Designing a nanobody against a Hahella TIGR02444 family protein

The surface this nanobody covers is made of helices and neighbouring loops, including the C-terminal tail of the target, a TIGR02444 family protein from Hahella. Every structure and outcome here is a computed prediction, with no binding experiment behind it.

Target sequence: MSDKWLTYVNENLFFAKLQLQWKDTSSTVAEKQCASRAALRFLQQAYVGFLNELAEQRRIKVKVETLADLEGQLEVESPEVISMKLAAAQSDSWLAQLLKQFGEISRPRKNETPQNENIIAATSAPYAMELAVMLESMQAFINEMREHSFEW

Starting nanobody: QVQLVESGGGLVQAGGSLRLSCAASRRGVVIFPMAWFRQAPGKEREFVAKIYWSSGSTTYGDSVKGRFTISRDKGKNTVYLQMDSLKPEDTAVYYCAAKAISISYRTATISEYWGQGTQVTVSS

Co-folded model of the target and the binder:
């Protein structure tokens, strides 16, 4: 069985870790922001890589980009896809946070003034997972899924 | 967590039929397959049938293919094993099993659950 996606996932997780180490030691806001955005991109690449690692295990020949893409290729449900769907449904999970935060840095910011300032009915601060926790949680999730790849 | 309770076992003559039920009670987890296994005295536990909870896709062991049918009722959280054309060699304790997933913000846990078993005896 090819290890190319497994190696790709592990490499990107390692690069995310390196970026977070540089964030911790850097001295300027710009450097910290750069390292944070780089770490998020590496985490996103590790996630998409993991989707393709799972696809390859099931002999799916098309590259997948999203969880929905992977699910659409399956004939039967898989524990990994079920688990990721459950995670994505929880706003404080590593996956929901990854998709949200990566989405935020993948677009130009709108003007400095908030576009929907009339919508200040809810004043609670949105939950935002620290990237180190996200990396650790993603690694733990991937390790758990890799250990339970066996069917009955 | 998951609790599995089998029922429907008993004594039946060869050529007869029996229907086993496995009621699942669960809290905070998602079941994705359920299965039946059996174990005759002095033998290793043998796979009988599996059903994927969401899709309904099924798989059967070679020794029961064509004679046994696994099904589920999502509303009752119950899996059934319809056993037709029973043979004396089908005599065994039948176990219900499930794999279930719990999720937290950090990870998922996949756990395996087993019932206590129900005896099926097929007389010649």

Residues are numbered sequentially along each chain, not by an antibody scheme. Each round mutates the parent sequence, meaning the best nanobody so far.

Does changing valine 30 to proline and isoleucine 101 to valine make the binder stick better? No, predicted binding is far worse. In the parent, Val30 in CDR1 rests on target Ile82 and Leu86, while Ile101 in CDR3 covers target Pro79, Ile82 and Ser83. The variant has no reliable bound position. Proline may distort CDR1, but the two mutations are not tested apart.

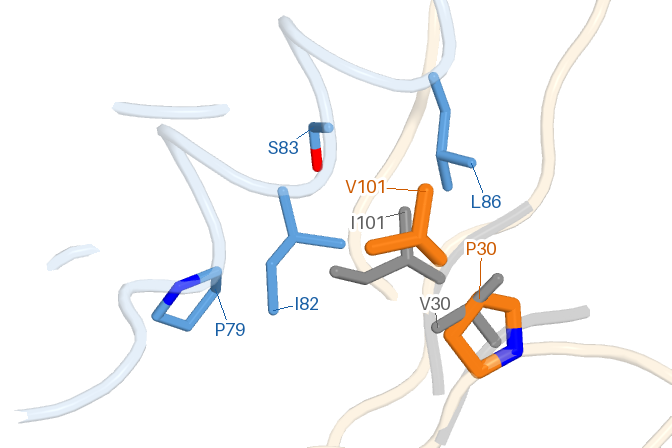
Valine 30 to proline and isoleucine 101 to valine near target Pro79, Ile82 and Leu86, with old side chains gray, new ones orange and target residues blue. Here and below, any dashes link polar atoms that lie close in one sampled model; some don't hold up in repeat predictions, and the text doesn't count them.

If we change valine 30 to aspartate and arginine 106 to asparagine, does the binder hold on differently? Yes, its modelled hold is far weaker, and its placement becomes uncertain. Aspartate brings charge to a hydrophobic contact, and asparagine cannot keep Arg106's salt bridge to target Glu136. Either could contribute.

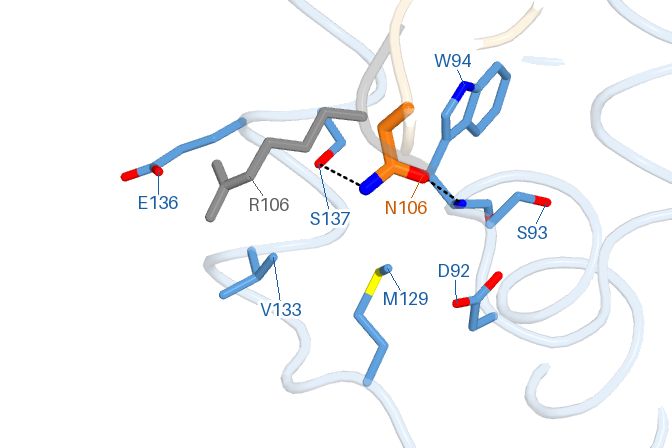
Arginine 106 to asparagine, with target residues including Val133, Glu136 and Ser137.

Is the variant with tyrosine 52 to aspartate and serine 104 to threonine better, worse or the same? Far worse, in the prediction. The parent's Tyr52 in CDR2 lies against target Val76 and Glu77, whereas Ser104 only grazes target Gln90. No dependable complex emerges, but trading a ring for a negative charge beside a glutamate is a plausible cause.

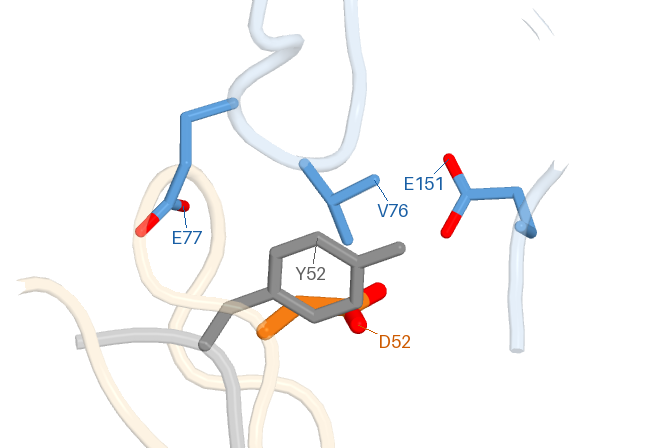
Tyrosine 52 to aspartate, laid onto the parent's pose beside target Val76, Glu77 and Glu151.

Do isoleucine 101 to valine, isoleucine 103 to threonine and threonine 107 to valine improve binding? Yes, predicted binding improves, and this becomes the parent sequence. Within CDR3, Val101 keeps the same target partners, Thr103 retains target Leu86 but leaves Ala87, and Val107 makes no lasting contact where threonine made only faint ones. Binder Tyr105 gains target Gln90, while Arg106 loses its salt bridge, which therefore seems dispensable. These contacts do not readily explain the gain.

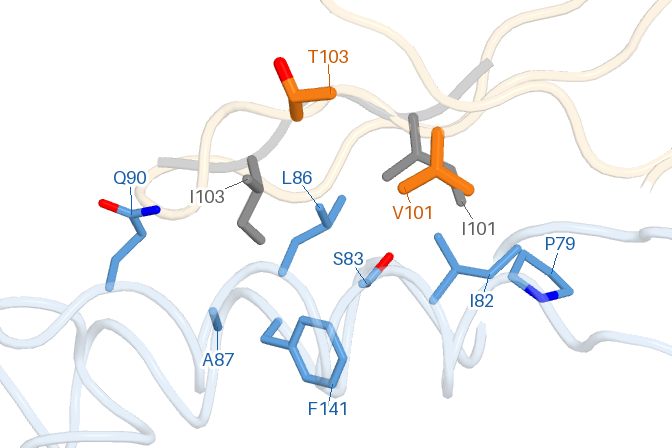
Isoleucine 101 to valine and isoleucine 103 to threonine, with target Pro79, Ile82, Ser83, Leu86 and Ala87.

With alanine 35 to leucine and tyrosine 105 to lysine, does the grip change? Yes, the computed grip is far weaker, with no convincing bound arrangement. Binder Ala35 sits against target Trp152, where leucine may not fit. Lysine also removes the Tyr105 ring, which lies across target Ala87, Gln90, Asp92 and Ser93 in the parent.

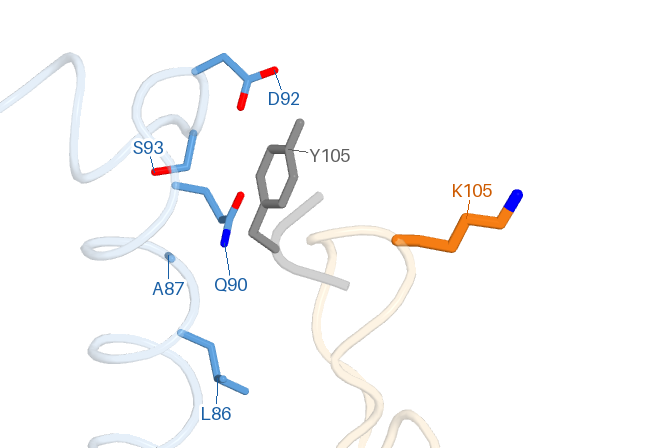
Tyrosine 105 to lysine, laid onto the parent's pose near target Ala87, Gln90, Asp92 and Ser93.

How does the variant with serine 54 to threonine and glutamate 112 to aspartate compare with the parent? It is predicted to be worse. Thr54 keeps the backbone hydrogen bond to target Glu77 and adds another bond to it. However, Asp112 only brushes target Trp152, which Glu112 both pressed against and hydrogen bonded, and binder Lys99 loses a bond to the backbone of target Ser149. The shorter acid may cost more than threonine gains.

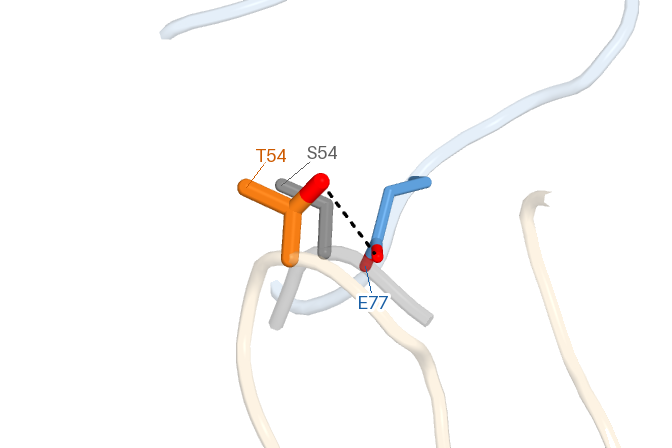
Serine 54 to threonine beside target Glu77.

Does changing proline 33 to leucine and alanine 108 to glycine make the binder stick better? Yes, modelled binding improves, and both mutations carry forward. Leu33 meets target Trp152 as proline did, while Gly108 gives up target Phe141 and just skims Glu144. Binder Lys50 gains a hydrogen bond to the Trp152 backbone as binder Glu112 loses its bond to that residue. A better fit around the tryptophan is one possible explanation.

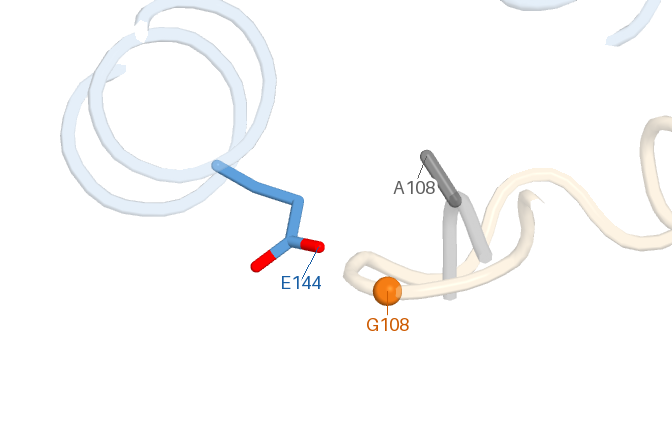
Alanine 108 to glycine near target Glu144, with the old binder laid onto the new pose.

If we change phenylalanine 32 to tyrosine and serine 104 to aspartate, does the binder hold on differently? Yes, it is predicted to hold on better, making this the parent sequence. Tyr32 keeps the ring against target Pro79 and Ile82 and also reaches Glu77. Position 104 has no persistent contact before or after. Tyrosine offers the more visible explanation, though an indirect effect of aspartate remains possible.

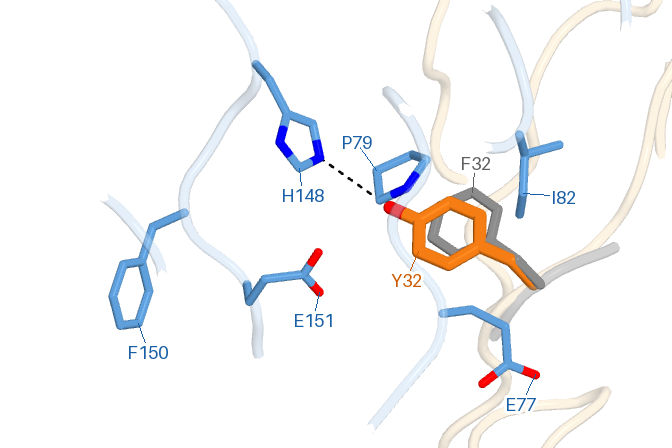
Phenylalanine 32 to tyrosine, with target residues including Glu77, Pro79 and Ile82.

Is the variant with lysine 99 to valine and tyrosine 105 to asparagine better, worse or the same? Worse, as computed. Val99 touches target Phe150 and Trp152 but lacks lysine's hydrogen bond to the Phe150 backbone. Asn105 gives up tyrosine's packing and its hydrogen bond to target Asp92, and binder Tyr52 slips off target Glu77. New contacts elsewhere with target Ser78 and Phe150 apparently do not compensate.

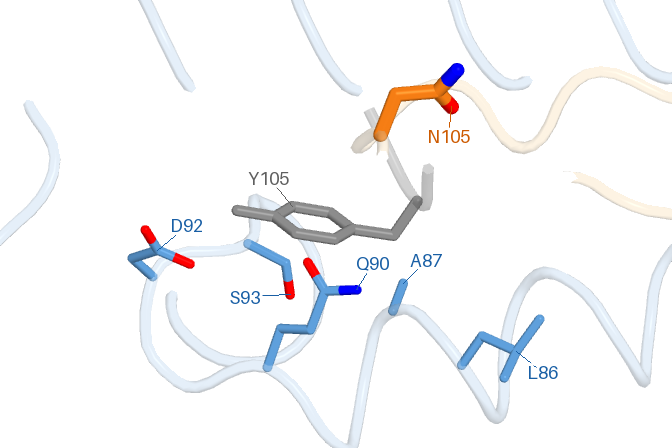
Tyrosine 105 to asparagine, with target Ala87, Gln90, Asp92 and Ser93.

Do tyrosine 105 to glutamate and isoleucine 110 to tyrosine improve binding? No, predicted binding worsens. Glu105 retains only a glancing contact with target Gln90. Binder Ile110 fits among target Pro79, Met145 and His148, whereas Tyr110 keeps only His148 and adds Phe150. The hydrogen bond to that phenylalanine's backbone passes from binder Lys99 to Tyr32. Lost packing at both mutated sites may explain the decline.

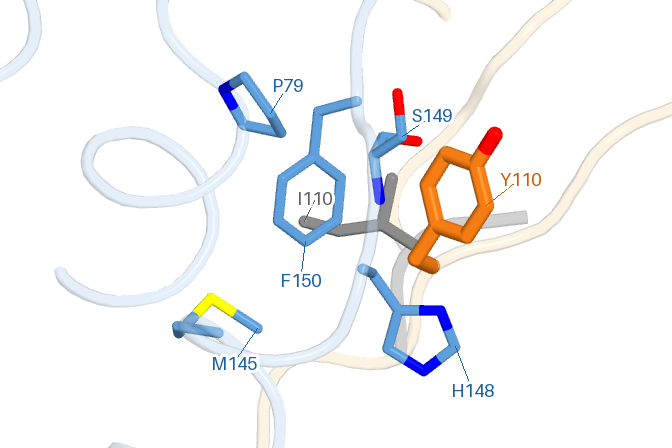
Isoleucine 110 to tyrosine among target Pro79, Met145, His148 and Phe150.

With tyrosine 52 to isoleucine, tyrosine 105 to serine and glycine 108 to aspartate, does the grip change? Yes, it is expected to be far weaker, and the binder cannot be placed reliably. Two interface rings vanish together, and a charge appears near target Phe141, Glu144 and Met145, a hydrophobic and acidic neighbourhood that probably suits aspartate poorly.

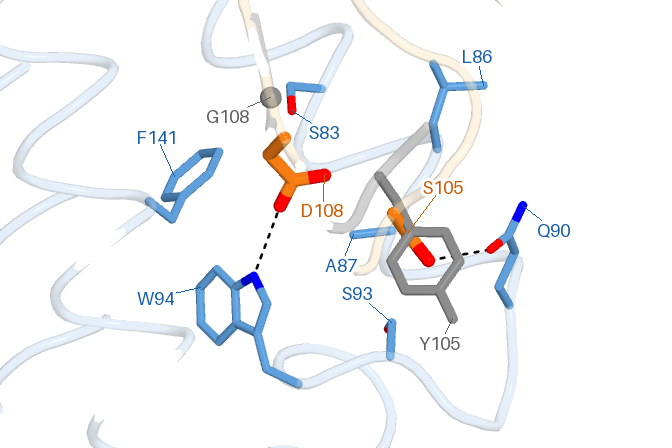
Tyrosine 105 to serine and glycine 108 to aspartate, with target residues including Ala87, Gln90 and Phe141.

How does the variant with lysine 99 to methionine and isoleucine 110 to glutamate compare? Its modelled binding is worse. Met99 stays against target Trp152 but has no amino group to bond to the Phe150 backbone. Glu110 keeps target Pro79 while losing Met145 and His148. Binder Thr109 gains a hydrogen bond to target Glu144, seemingly too little to offset these losses.

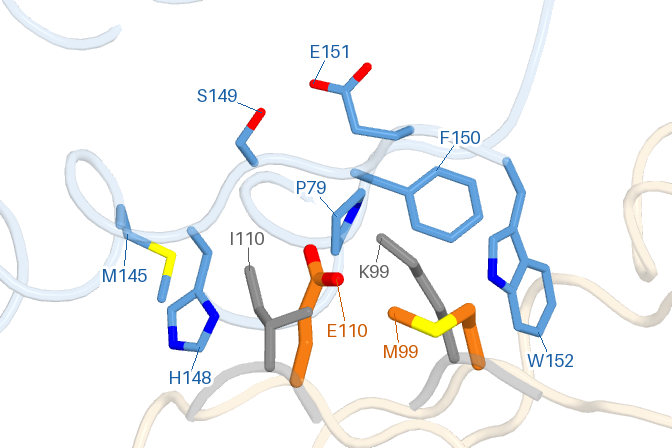
Lysine 99 to methionine and isoleucine 110 to glutamate, with target Pro79, Met145, His148, Phe150 and Trp152.

Does changing tyrosine 32 to phenylalanine and leucine 33 to alanine make the binder stick better? No, it makes predicted binding worse. Phe32 keeps target Pro79 and Ile82 but exchanges Glu77 for Phe150. Ala33 still touches target Trp152, with less surface to offer. The missing hydroxyl, the smaller side chain or both could matter.

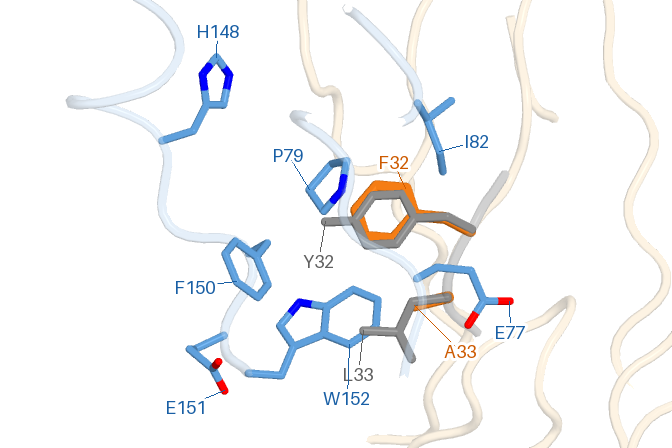
Tyrosine 32 to phenylalanine and leucine 33 to alanine, with target Glu77, Pro79, Ile82, Phe150 and Trp152.

If we change tyrosine 52 to glutamate, glycine 108 to tyrosine and isoleucine 110 to leucine, does the binder hold on differently? Yes, its computed hold is far weaker. Tyr108 reaches target Ala87, Trp94 and Phe141, and Leu110 keeps isoleucine's partners while adding a backbone hydrogen bond to target Glu144. But Glu52 loses target Glu77, and binder Ser55 and Lys50 lose backbone hydrogen bonds with target Glu77 and Trp152, respectively. Charge repulsion at CDR2 may outweigh the added CDR3 contacts.

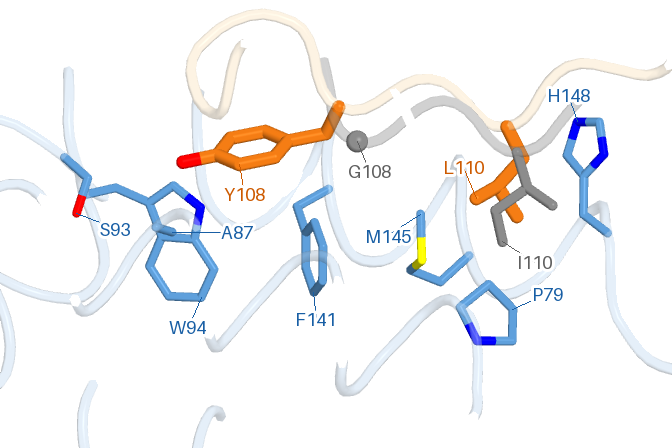
Glycine 108 to tyrosine and isoleucine 110 to leucine, with target residues including Trp94, Phe141 and Met145.

Is the variant with valine 30 to isoleucine, tyrosine 52 to tryptophan and glycine 108 to alanine better, worse or the same? Better, in the prediction, so it becomes the parent sequence. Ile30 meets target Leu86 instead of Ile82, Trp52 spans target Val76 and Glu77 and adds Glu151, and Ala108 regains target Phe141. Binder Tyr32 loses target Glu77. Fuller packing probably helps, though no single mutation can take the credit.

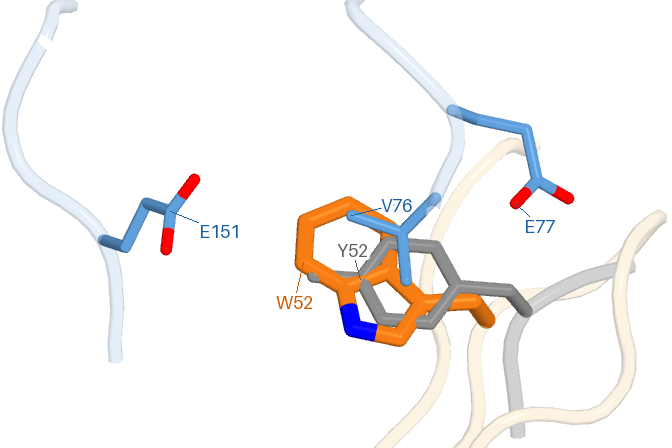
Tyrosine 52 to tryptophan beside target Val76, Glu77 and Glu151.

Do tyrosine 32 to lysine and serine 55 to proline improve binding? No, predicted binding is far worse, and no trustworthy complex results. Lysine removes the ring lying on target Pro79 and Ile82. Proline has neither a hydroxyl nor a backbone NH, so it probably breaks Ser55's hydrogen bonds to target Glu77.

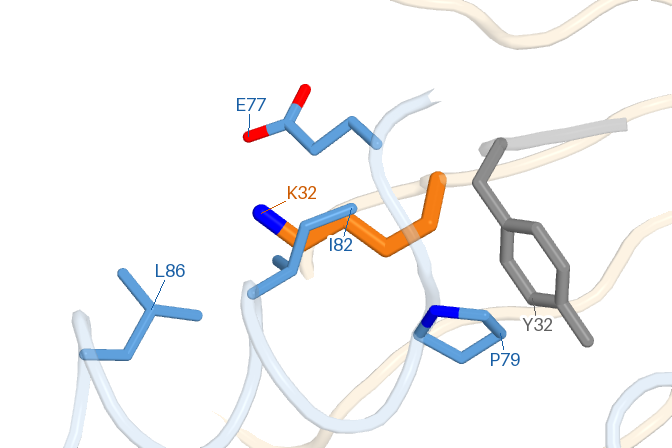
Tyrosine 32 to lysine, with target Glu77, Pro79, Ile82 and Leu86.

The best design overall comes from round fifteen and is predicted to bind far better than the start, with a confidently modelled interface. Its new residues are Ile30, Tyr32, Leu33, Trp52, Val101, Thr103, Asp104 and Val107, while position 108 is back to alanine.

Final nanobody: QVQLVESGGGLVQAGGSLRLSCAASRRGVIIYLMAWFRQAPGKEREFVAKIWWSSGSTTYGDSVKGRFTISRDKGKNTVYLQMDSLKPEDTAVYYCAAKAVSTDYRVATISEYWGQGTQVTVSS

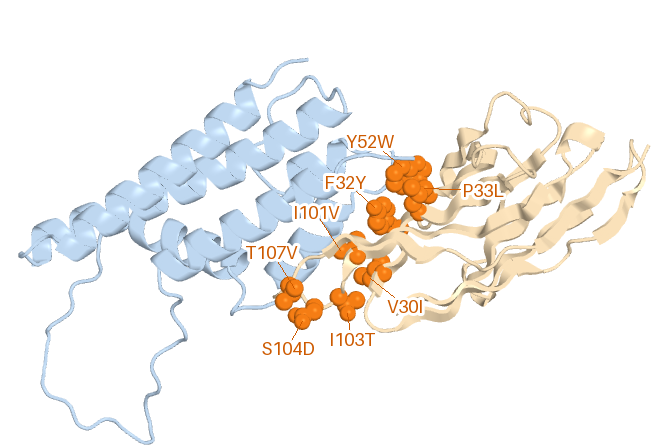
The whole final complex, with the target pale blue, the binder pale orange and side chains that differ from the start as orange spheres.

Because mutations come in groups, the preferences at individual positions are inferences. The predictions favor enclosing target Trp152 with binder Leu33, Ala35, Phe37 and Ala97, while the long polar side chains of binder Lys50, Lys99 and Glu112 hydrogen bond to the tail. They favor aromatic rings at binder position 32, over target Pro79 and Ile82, at 52, over Val76 and Glu77, and at 105, where tyrosine also bonds to target Asp92. They also favor aliphatic side chains at binder positions 30, 101 and 110, a small residue at 108, and hydrogen bonds from positions 53 to 55 to target Glu77.

The predictions argue against acids at binder positions 30, 52, 108 and 110, proline at 30 or 55, extra bulk at 35 or 108, a shorter acid at 112, and the loss of Lys99 or Tyr105. What they favor overall is close hydrophobic and aromatic packing that preserves the hydrogen bonds to the target's loops.